# A minibinder on an IrrE-like surface

The binder covers a largely hydrophobic surface on its target, an IrrE N-terminal-like domain-containing protein from Actinomycetes. Target strands form one side of this surface, a helical stretch forms the other, and loops line the rim. The 74-residue minibinder lays its helix across the site, with its first two strands alongside.

Target sequence: MRNLASSNRGHEESAALVGQLPPLPSPWSIRELCDRLAAQRQRELLLHPMTLSALPLGLWYFDGKRDHIIFRAEATGYHRDHIILHEICHMLARHNHILRRGFGQRKGGVEGSLAASLGHAVNNPFTDYQERLAEDFATQVLKQVHQIASASVSDFERRAANIFGGVKF

Starting binder: MDVRFLSDTEIEVELEFDGRRYRIYLFYKPEEPKAYNENGESDAQARRLGAIALAVFIVMGNLRDEERERRRLN

The predicted pose of the binder on its target:
Amino acid sequence: MRNLASSNRGHEESAALVGQLPPLPSPWSIRELCDRLAAQRQRELLLHPMTLSALPLGLWYFDGKRDHIIFRAEATGYHRDHIILHEICHMLARHNHILRRGFGQRKGGVEGSLAASLGHAVNNPFTDYQERLAEDFATQVLKQVHQIASASVSDFERRAANIFGGVKF
Amino acid sequence: MDVRFLSDTEIEVELEFDGRRYRIYLFYKPEEPKAYNENGESDAQARRLGAIALAVFIVMGNLRDEERERRRLN
């Protein structure tokens, strides 16, 4: 891709979305980030590991009350966190529009609740731009996580050298 | 989007995605959903939409179970 104006806009938007996050936890925990984010936004955010054939790696939807992120239960560590952060970006950027409650729907109860949630979960396929934005967002956050962890290891190594006699040069 | 109980153990979902119509059958027993495009074929997109529908249904059921438990304890 050689569209320079498009690249600049995408980077600026993803950086702005990263700036909306609460302070990143140290030590790092995707669960703690999500708890902080839910408190900041005053809206519950629930994480659901699942193993289902043909399920996307991750999925965000709003059920009218809570945000939900479903992700492949096989994903662990950095890969899991990347999947969840990708969906957090869609949530923060409001990539799936919230359908008006009751619009076009005729039933309440279980049928109505399922239809509303599915409407959010499946309607509005993400554009290529929106997917690249979510990838950039997740990458930027995890780069910061790595930088924080690397600084902590370097400080530990320095302290250990001082305490235990260090290397003599 | 139209959601209909066909029986005590089967739900039919009709939805439109990306200008195409799909039909999805969800079962309460541990089965994979059955999902079809407008030609009656279970293509990759139909299977993806079926999996999403099942996942949402599972979350909804879990939340309802949690609400029932909370009310019982209060």

All structures and binding effects here are computed rather than measured. Each variant makes swaps in the baseline, the best design so far. Target residues are marked as such, and all others belong to the binder.

## The binder helix and the rim

Q: Taken together, are T9S, F17V, A51S and A53K neutral for predicted binding?

A: No, they are detrimental. On the second strand, F17 rests against target V122 and P125, whereas valine only grazes the rim. In the helix, S51 loses target L55, and K53 trades packing against target L118 for hydrogen bonds. Position 9 makes no steady contact. Lost hydrophobic packing may outweigh the new bonds.

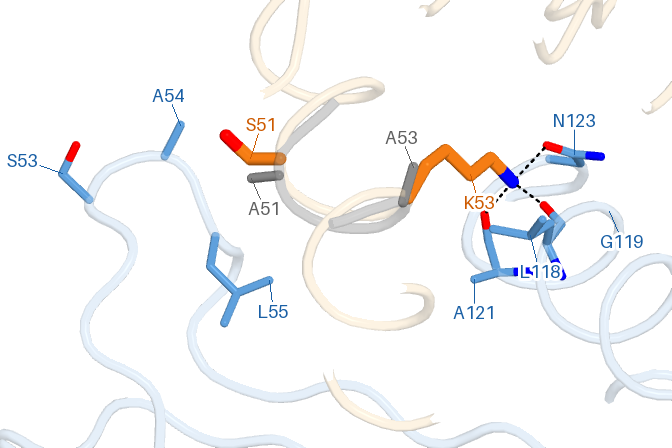
A51S and A53K near target A54, L55, L118 and N123, with old side chains gray, new ones orange and target residues blue. Throughout, dashed lines are the polar contacts of just the one model drawn; a bond that most other predictions lack is treated as absent in the text.

Q: With E31R and M60Q, is predicted binding stronger or weaker?

A: Stronger, and both swaps enter the baseline. Helix residue M60 lies against target S113 and L114. Glutamine keeps the latter contact and hydrogen-bonds to target Y61 and D63. Its amide plausibly suits these polar neighbors, although R31, without a steady contact here, may also contribute.

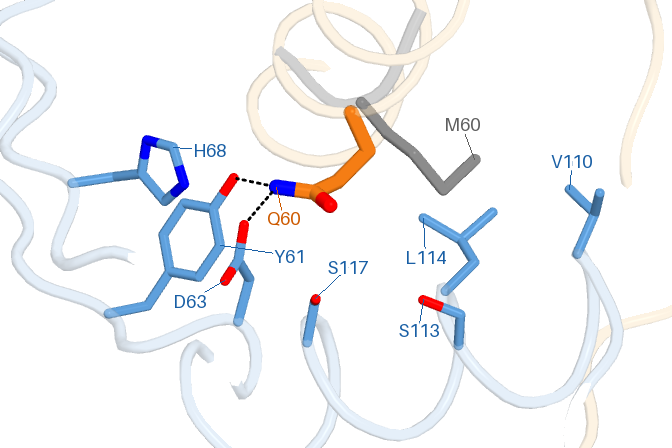
M60Q among target Y61, D63, L114 and S117.

Q: Are I11V, A51V, R64V and R70K expected to improve binding, or are they a liability?

A: They are a liability. V51 adds a contact with target L52, and K70 removes a like-charge encounter with target R66, but V64 loses target V110. Position 11 has no steady contact either way. The whole pose shifts, making blame hard to assign.

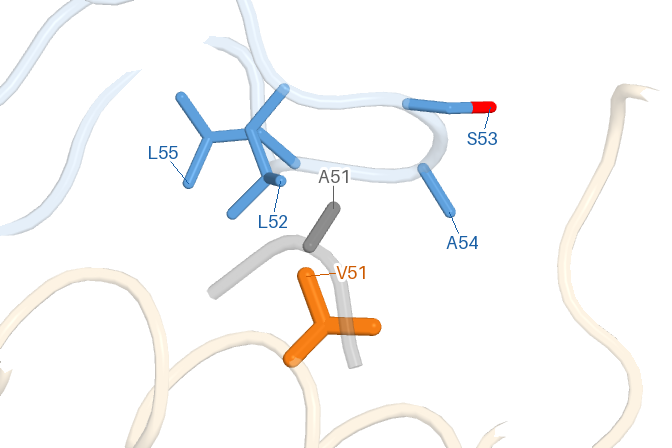
A51V beside target L52, A54 and L55.

Q: How does the F17Y and P30A variant rank against the baseline in predicted binding?

A: Above it, so both swaps carry forward. Tyrosine keeps the ring against target V122 and P125 and also reaches target N124. A ring with a polar tip may suit this rim, though its effect is not separated from that of P30A, in a loop off the interface.

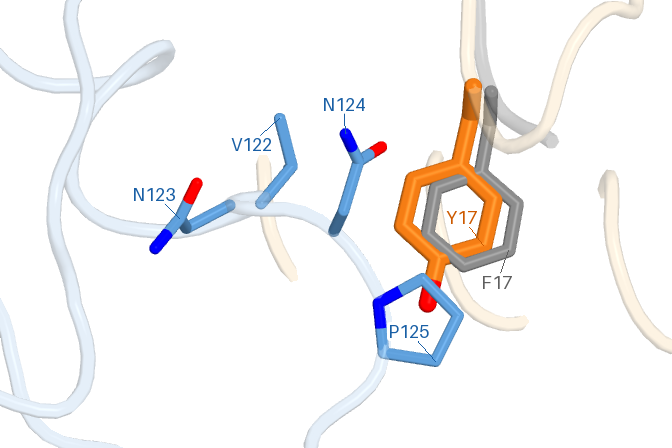
F17Y beside target V122, N124 and P125.

Q: Do E16Q, D18N, R31E and E32P leave predicted binding unchanged?

A: No, they weaken it. Q16 loses the packing of E16 against target F103. In this baseline, R31 hydrogen-bonds to the backbone of target T51, and glutamate gives that up. Positions 18 and 32 have only glancing contacts to lose. Y17 and L49 also leave target V122, suggesting a loosened rim.

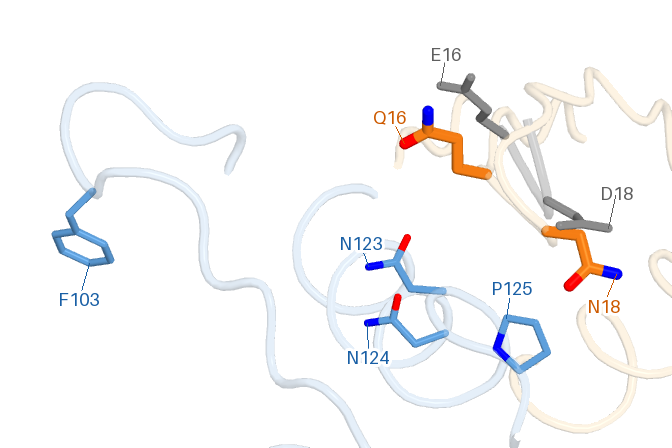
E16Q and D18N near target F103, N123, N124 and P125.

Q: Pick the word for predicted binding with Y17H and I52N: stronger or weaker?

A: Weaker, by a large margin. Helix residue I52 nestles among target P56, L59 and V122. Asparagine keeps only the leucine contact and hydrogen-bonds to target S117. The pose shifts, and H17 ends up against target A115. A polar amide probably fits poorly in the hydrophobic space that isoleucine fills.

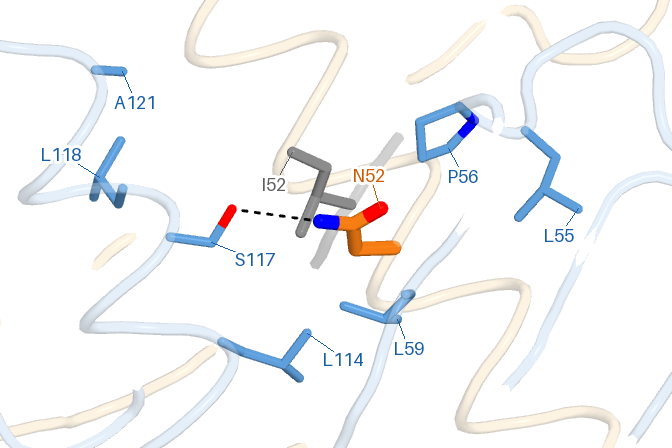
I52N among target P56, L59 and S117.

## The helix flanks and the strands

Q: Do R4L, R31M, R47H and R64L help or hurt modelled binding?

A: They hurt it. H47 settles against target A54 and L64 keeps target V110, but M31 loses the hydrogen bond to target T51. Near L4, the first strand loses both the D2 salt bridge to target K107 and some V3 packing. Either region could explain the decline.

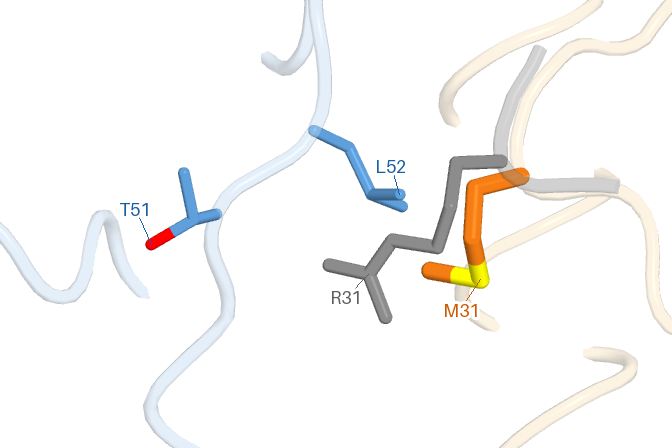
R31M beside target T51 and L52.

Q: Where does the R47K and R64A variant rank in predicted binding?

A: About level with the baseline, which stays. Either side chain at position 47 merely brushes target A54. A64 gives up target V110, suggesting that this contact is dispensable.

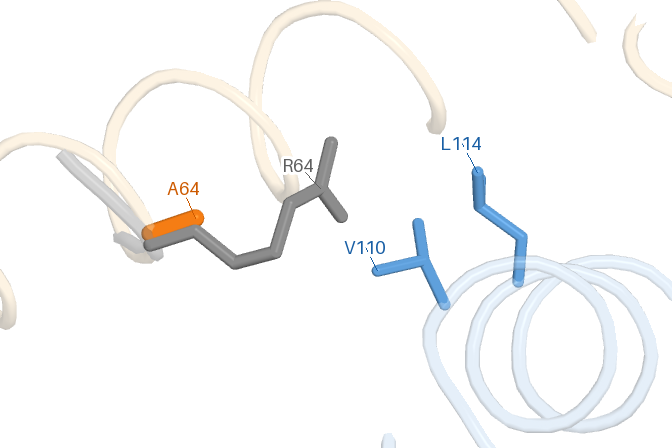
R64A near target V110 and L114.

Q: Are F57L and L63A neutral as far as computed binding goes?

A: No, they are severely detrimental. In the baseline, F57 lies against target L114 and L118, while L63 skims target L46, D63, R66 and H68. The variant cannot be placed reliably on the target, so its contacts are unknown. Shrinking both hydrophobic side chains may undermine the interface or the binder's fold.

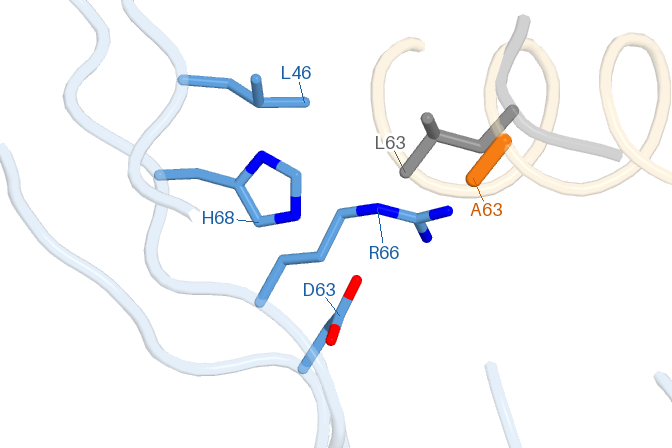
L63A laid onto the earlier design's pose, near target L46, D63, R66 and H68.

Q: Do E14I and A30T make predicted binding stronger or weaker?

A: Neither; it is about equal, and the baseline stays. Strand position 14 and loop position 30 make no steady target contact before or after, which may explain their tolerance.

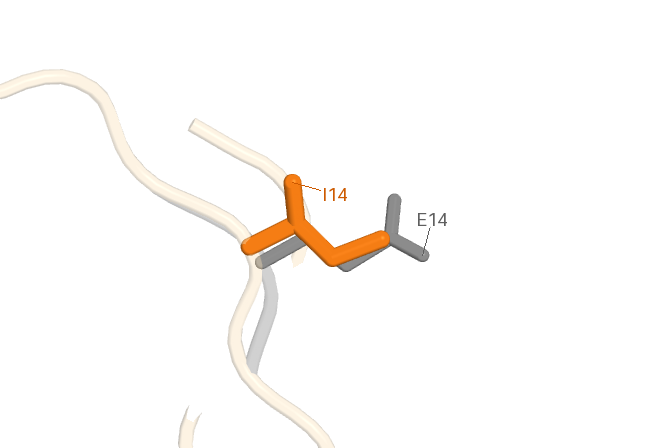
E14I, with no target residue close enough to draw.

Q: Are R4F and L54Y a predicted improvement or a liability?

A: A liability. Helix position 54 meets target L52 with either side chain. F4 loses the light touch of arginine on target K107 and E111, and the D2 salt bridge and some V3 packing disappear. The same losses accompany R4L, hinting that arginine helps seat the first strand.

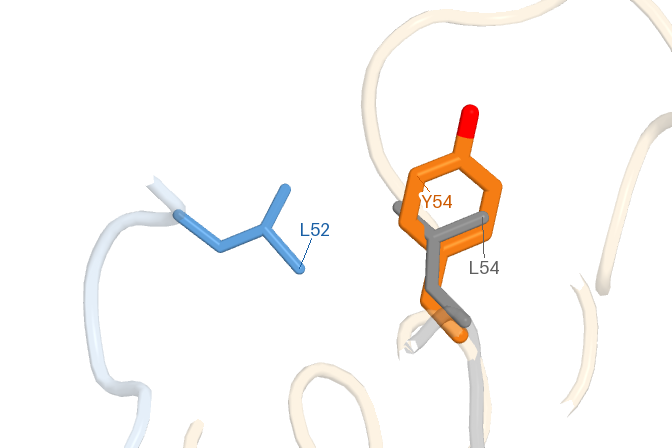
L54Y beside target L52.

Q: How should the I58V and L63R variant rank in modelled binding?

A: Below the baseline. The smaller V58 still meets target M50. R63 reaches target L46 but brings a positive charge close to target R66. Repulsion or thinner packing may outweigh a new salt bridge from E67 to that same target arginine.

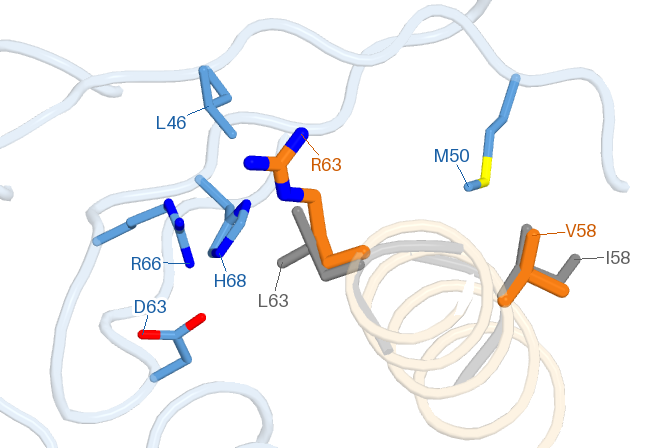
L63R and I58V near target L46, M50 and R66.

## The rim and the central patch

Q: Is pairing Y17R with L63H neutral for predicted binding?

A: No, it is detrimental. R17 keeps target P125 and hydrogen-bonds to the backbone of target V122, but gives up the ring's broader packing. H63 gains firmer contact with target H68. These gains apparently fail to offset the losses, which include the first strand's polar links to target K107 and E111.

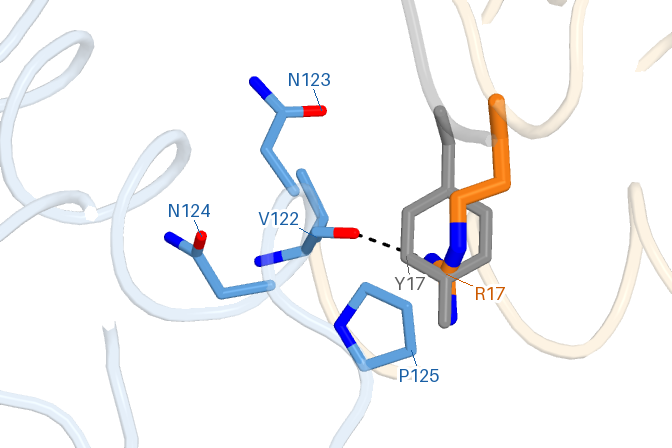
Y17R beside target V122, N124 and P125.

Q: Which describes predicted binding with L15M, P33M, L49R and G61M: stronger or weaker?

A: Stronger, and all four swaps join the baseline. L15 only grazes the target, whereas M15 lies against target V122 and N123. R49 keeps leucine's contact with target V122 and adds a hydrogen bond to its backbone. E16 and R48 also gain hydrogen bonds, though the D2 salt bridge goes. M61 touches the target lightly, and M33 has no steady contact. A better-secured rim is a plausible cause, but no swap is isolated.

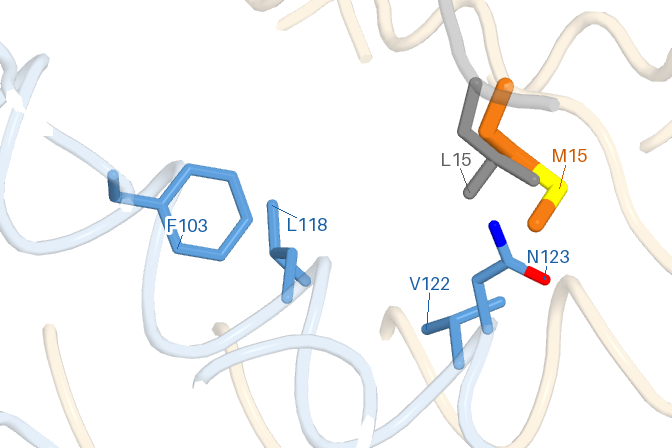
L15M near target F103, L118, V122 and N123.

Q: Should V3K, A53S, Q60K and L63G be expected to improve binding or impair it?

A: To impair it. K60 keeps target L114 and S117 but loses glutamine's hydrogen bonds to target Y61 and D63, despite a charge that could complement the aspartate. K3 leaves target A115, G63 loses leucine's glancing contacts, and position 53 changes little. Polar and packing losses may both matter.

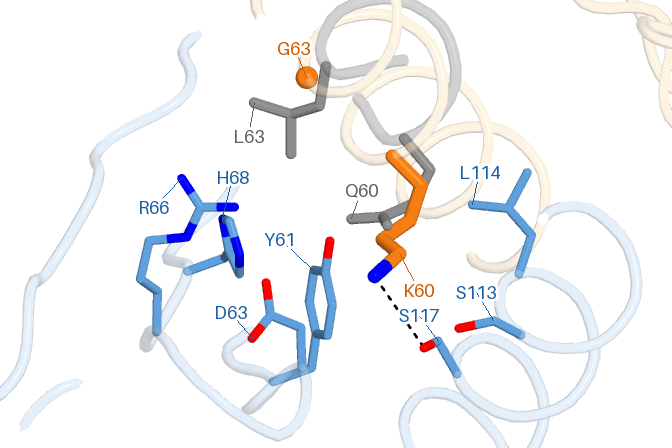
Q60K and L63G near target Y61, D63, R66 and L114.

Q: Where does predicted binding place the I11Y and R49H variant?

A: Below the baseline. Y11 meets target E111 and L114 more fully than isoleucine does. H49 stays against target V122 but loses the backbone hydrogen bond, while M15 and E16 lose their links to target N123. Histidine may lack the reach to secure the rim.

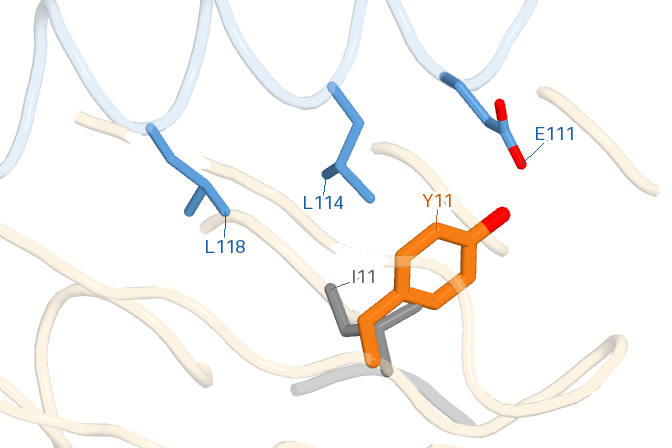
I11Y beside target E111, L114 and L118.

Q: Are I52L and I58M neutral for modelled binding?

A: No, they are detrimental. L52 keeps target P56, L59 and V122 but loses target A121, and M58 only skims target M50, where isoleucine sits firmly. R48 also loses its hold on target A54 and P56. Both swaps remain hydrophobic, so shape probably matters.

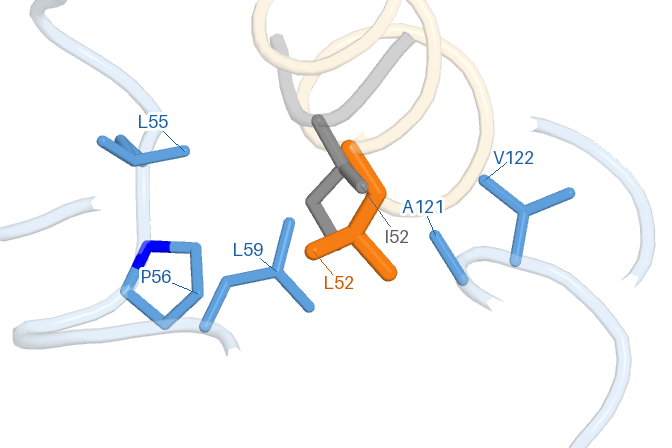
I52L among target P56, L59, A121 and V122.

## The whole interface

The best design carries L15M, F17Y, P30A, E31R, P33M, L49R, M60Q and G61M. It is predicted to bind far better than the start, with a confidently modelled interface.

Final binder: MDVRFLSDTEIEVEMEYDGRRYRIYLFYKAREMKAYNENGESDAQARRRGAIALAVFIVQMNLRDEERERRRLN

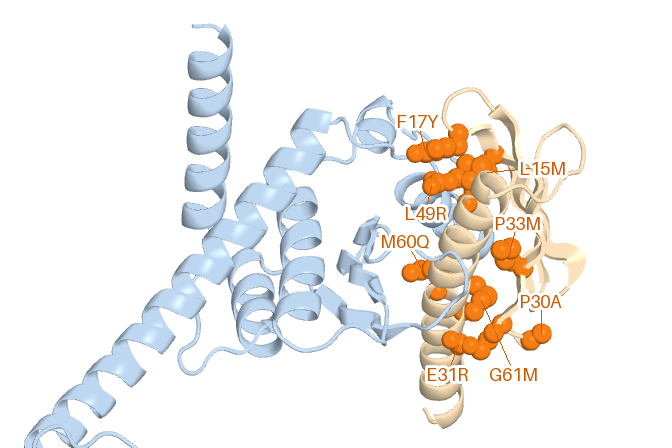
The final complex, with the target pale blue, the binder pale orange and side chains that differ from the start as orange spheres.

The predictions favor a hydrophobic helix face. A51 and L54 meet the loop around target A54, while A55, I58 and V59 cover the target strands. V56 and F57 meet the target helix, as do M1, V3 and F5. I52 bridges target P56, L59, A121 and V122, and variants with asparagine or leucine there fare worse.

Around this face, the predictions favor hydrogen bonds that preserve packing: glutamine at 60 toward target Y61 and D63, and arginine at 49 toward the backbone of target V122. A flexible methionine at 15 and a tyrosine ring at 17 cover the rim.

Because the swaps come in groups, lessons about single positions remain inferences. With that caution, the predictions argue against reshaping I52 or I58, shrinking F57, replacing L63 or R4, putting lysine at 60, or giving up the six-membered ring at 17.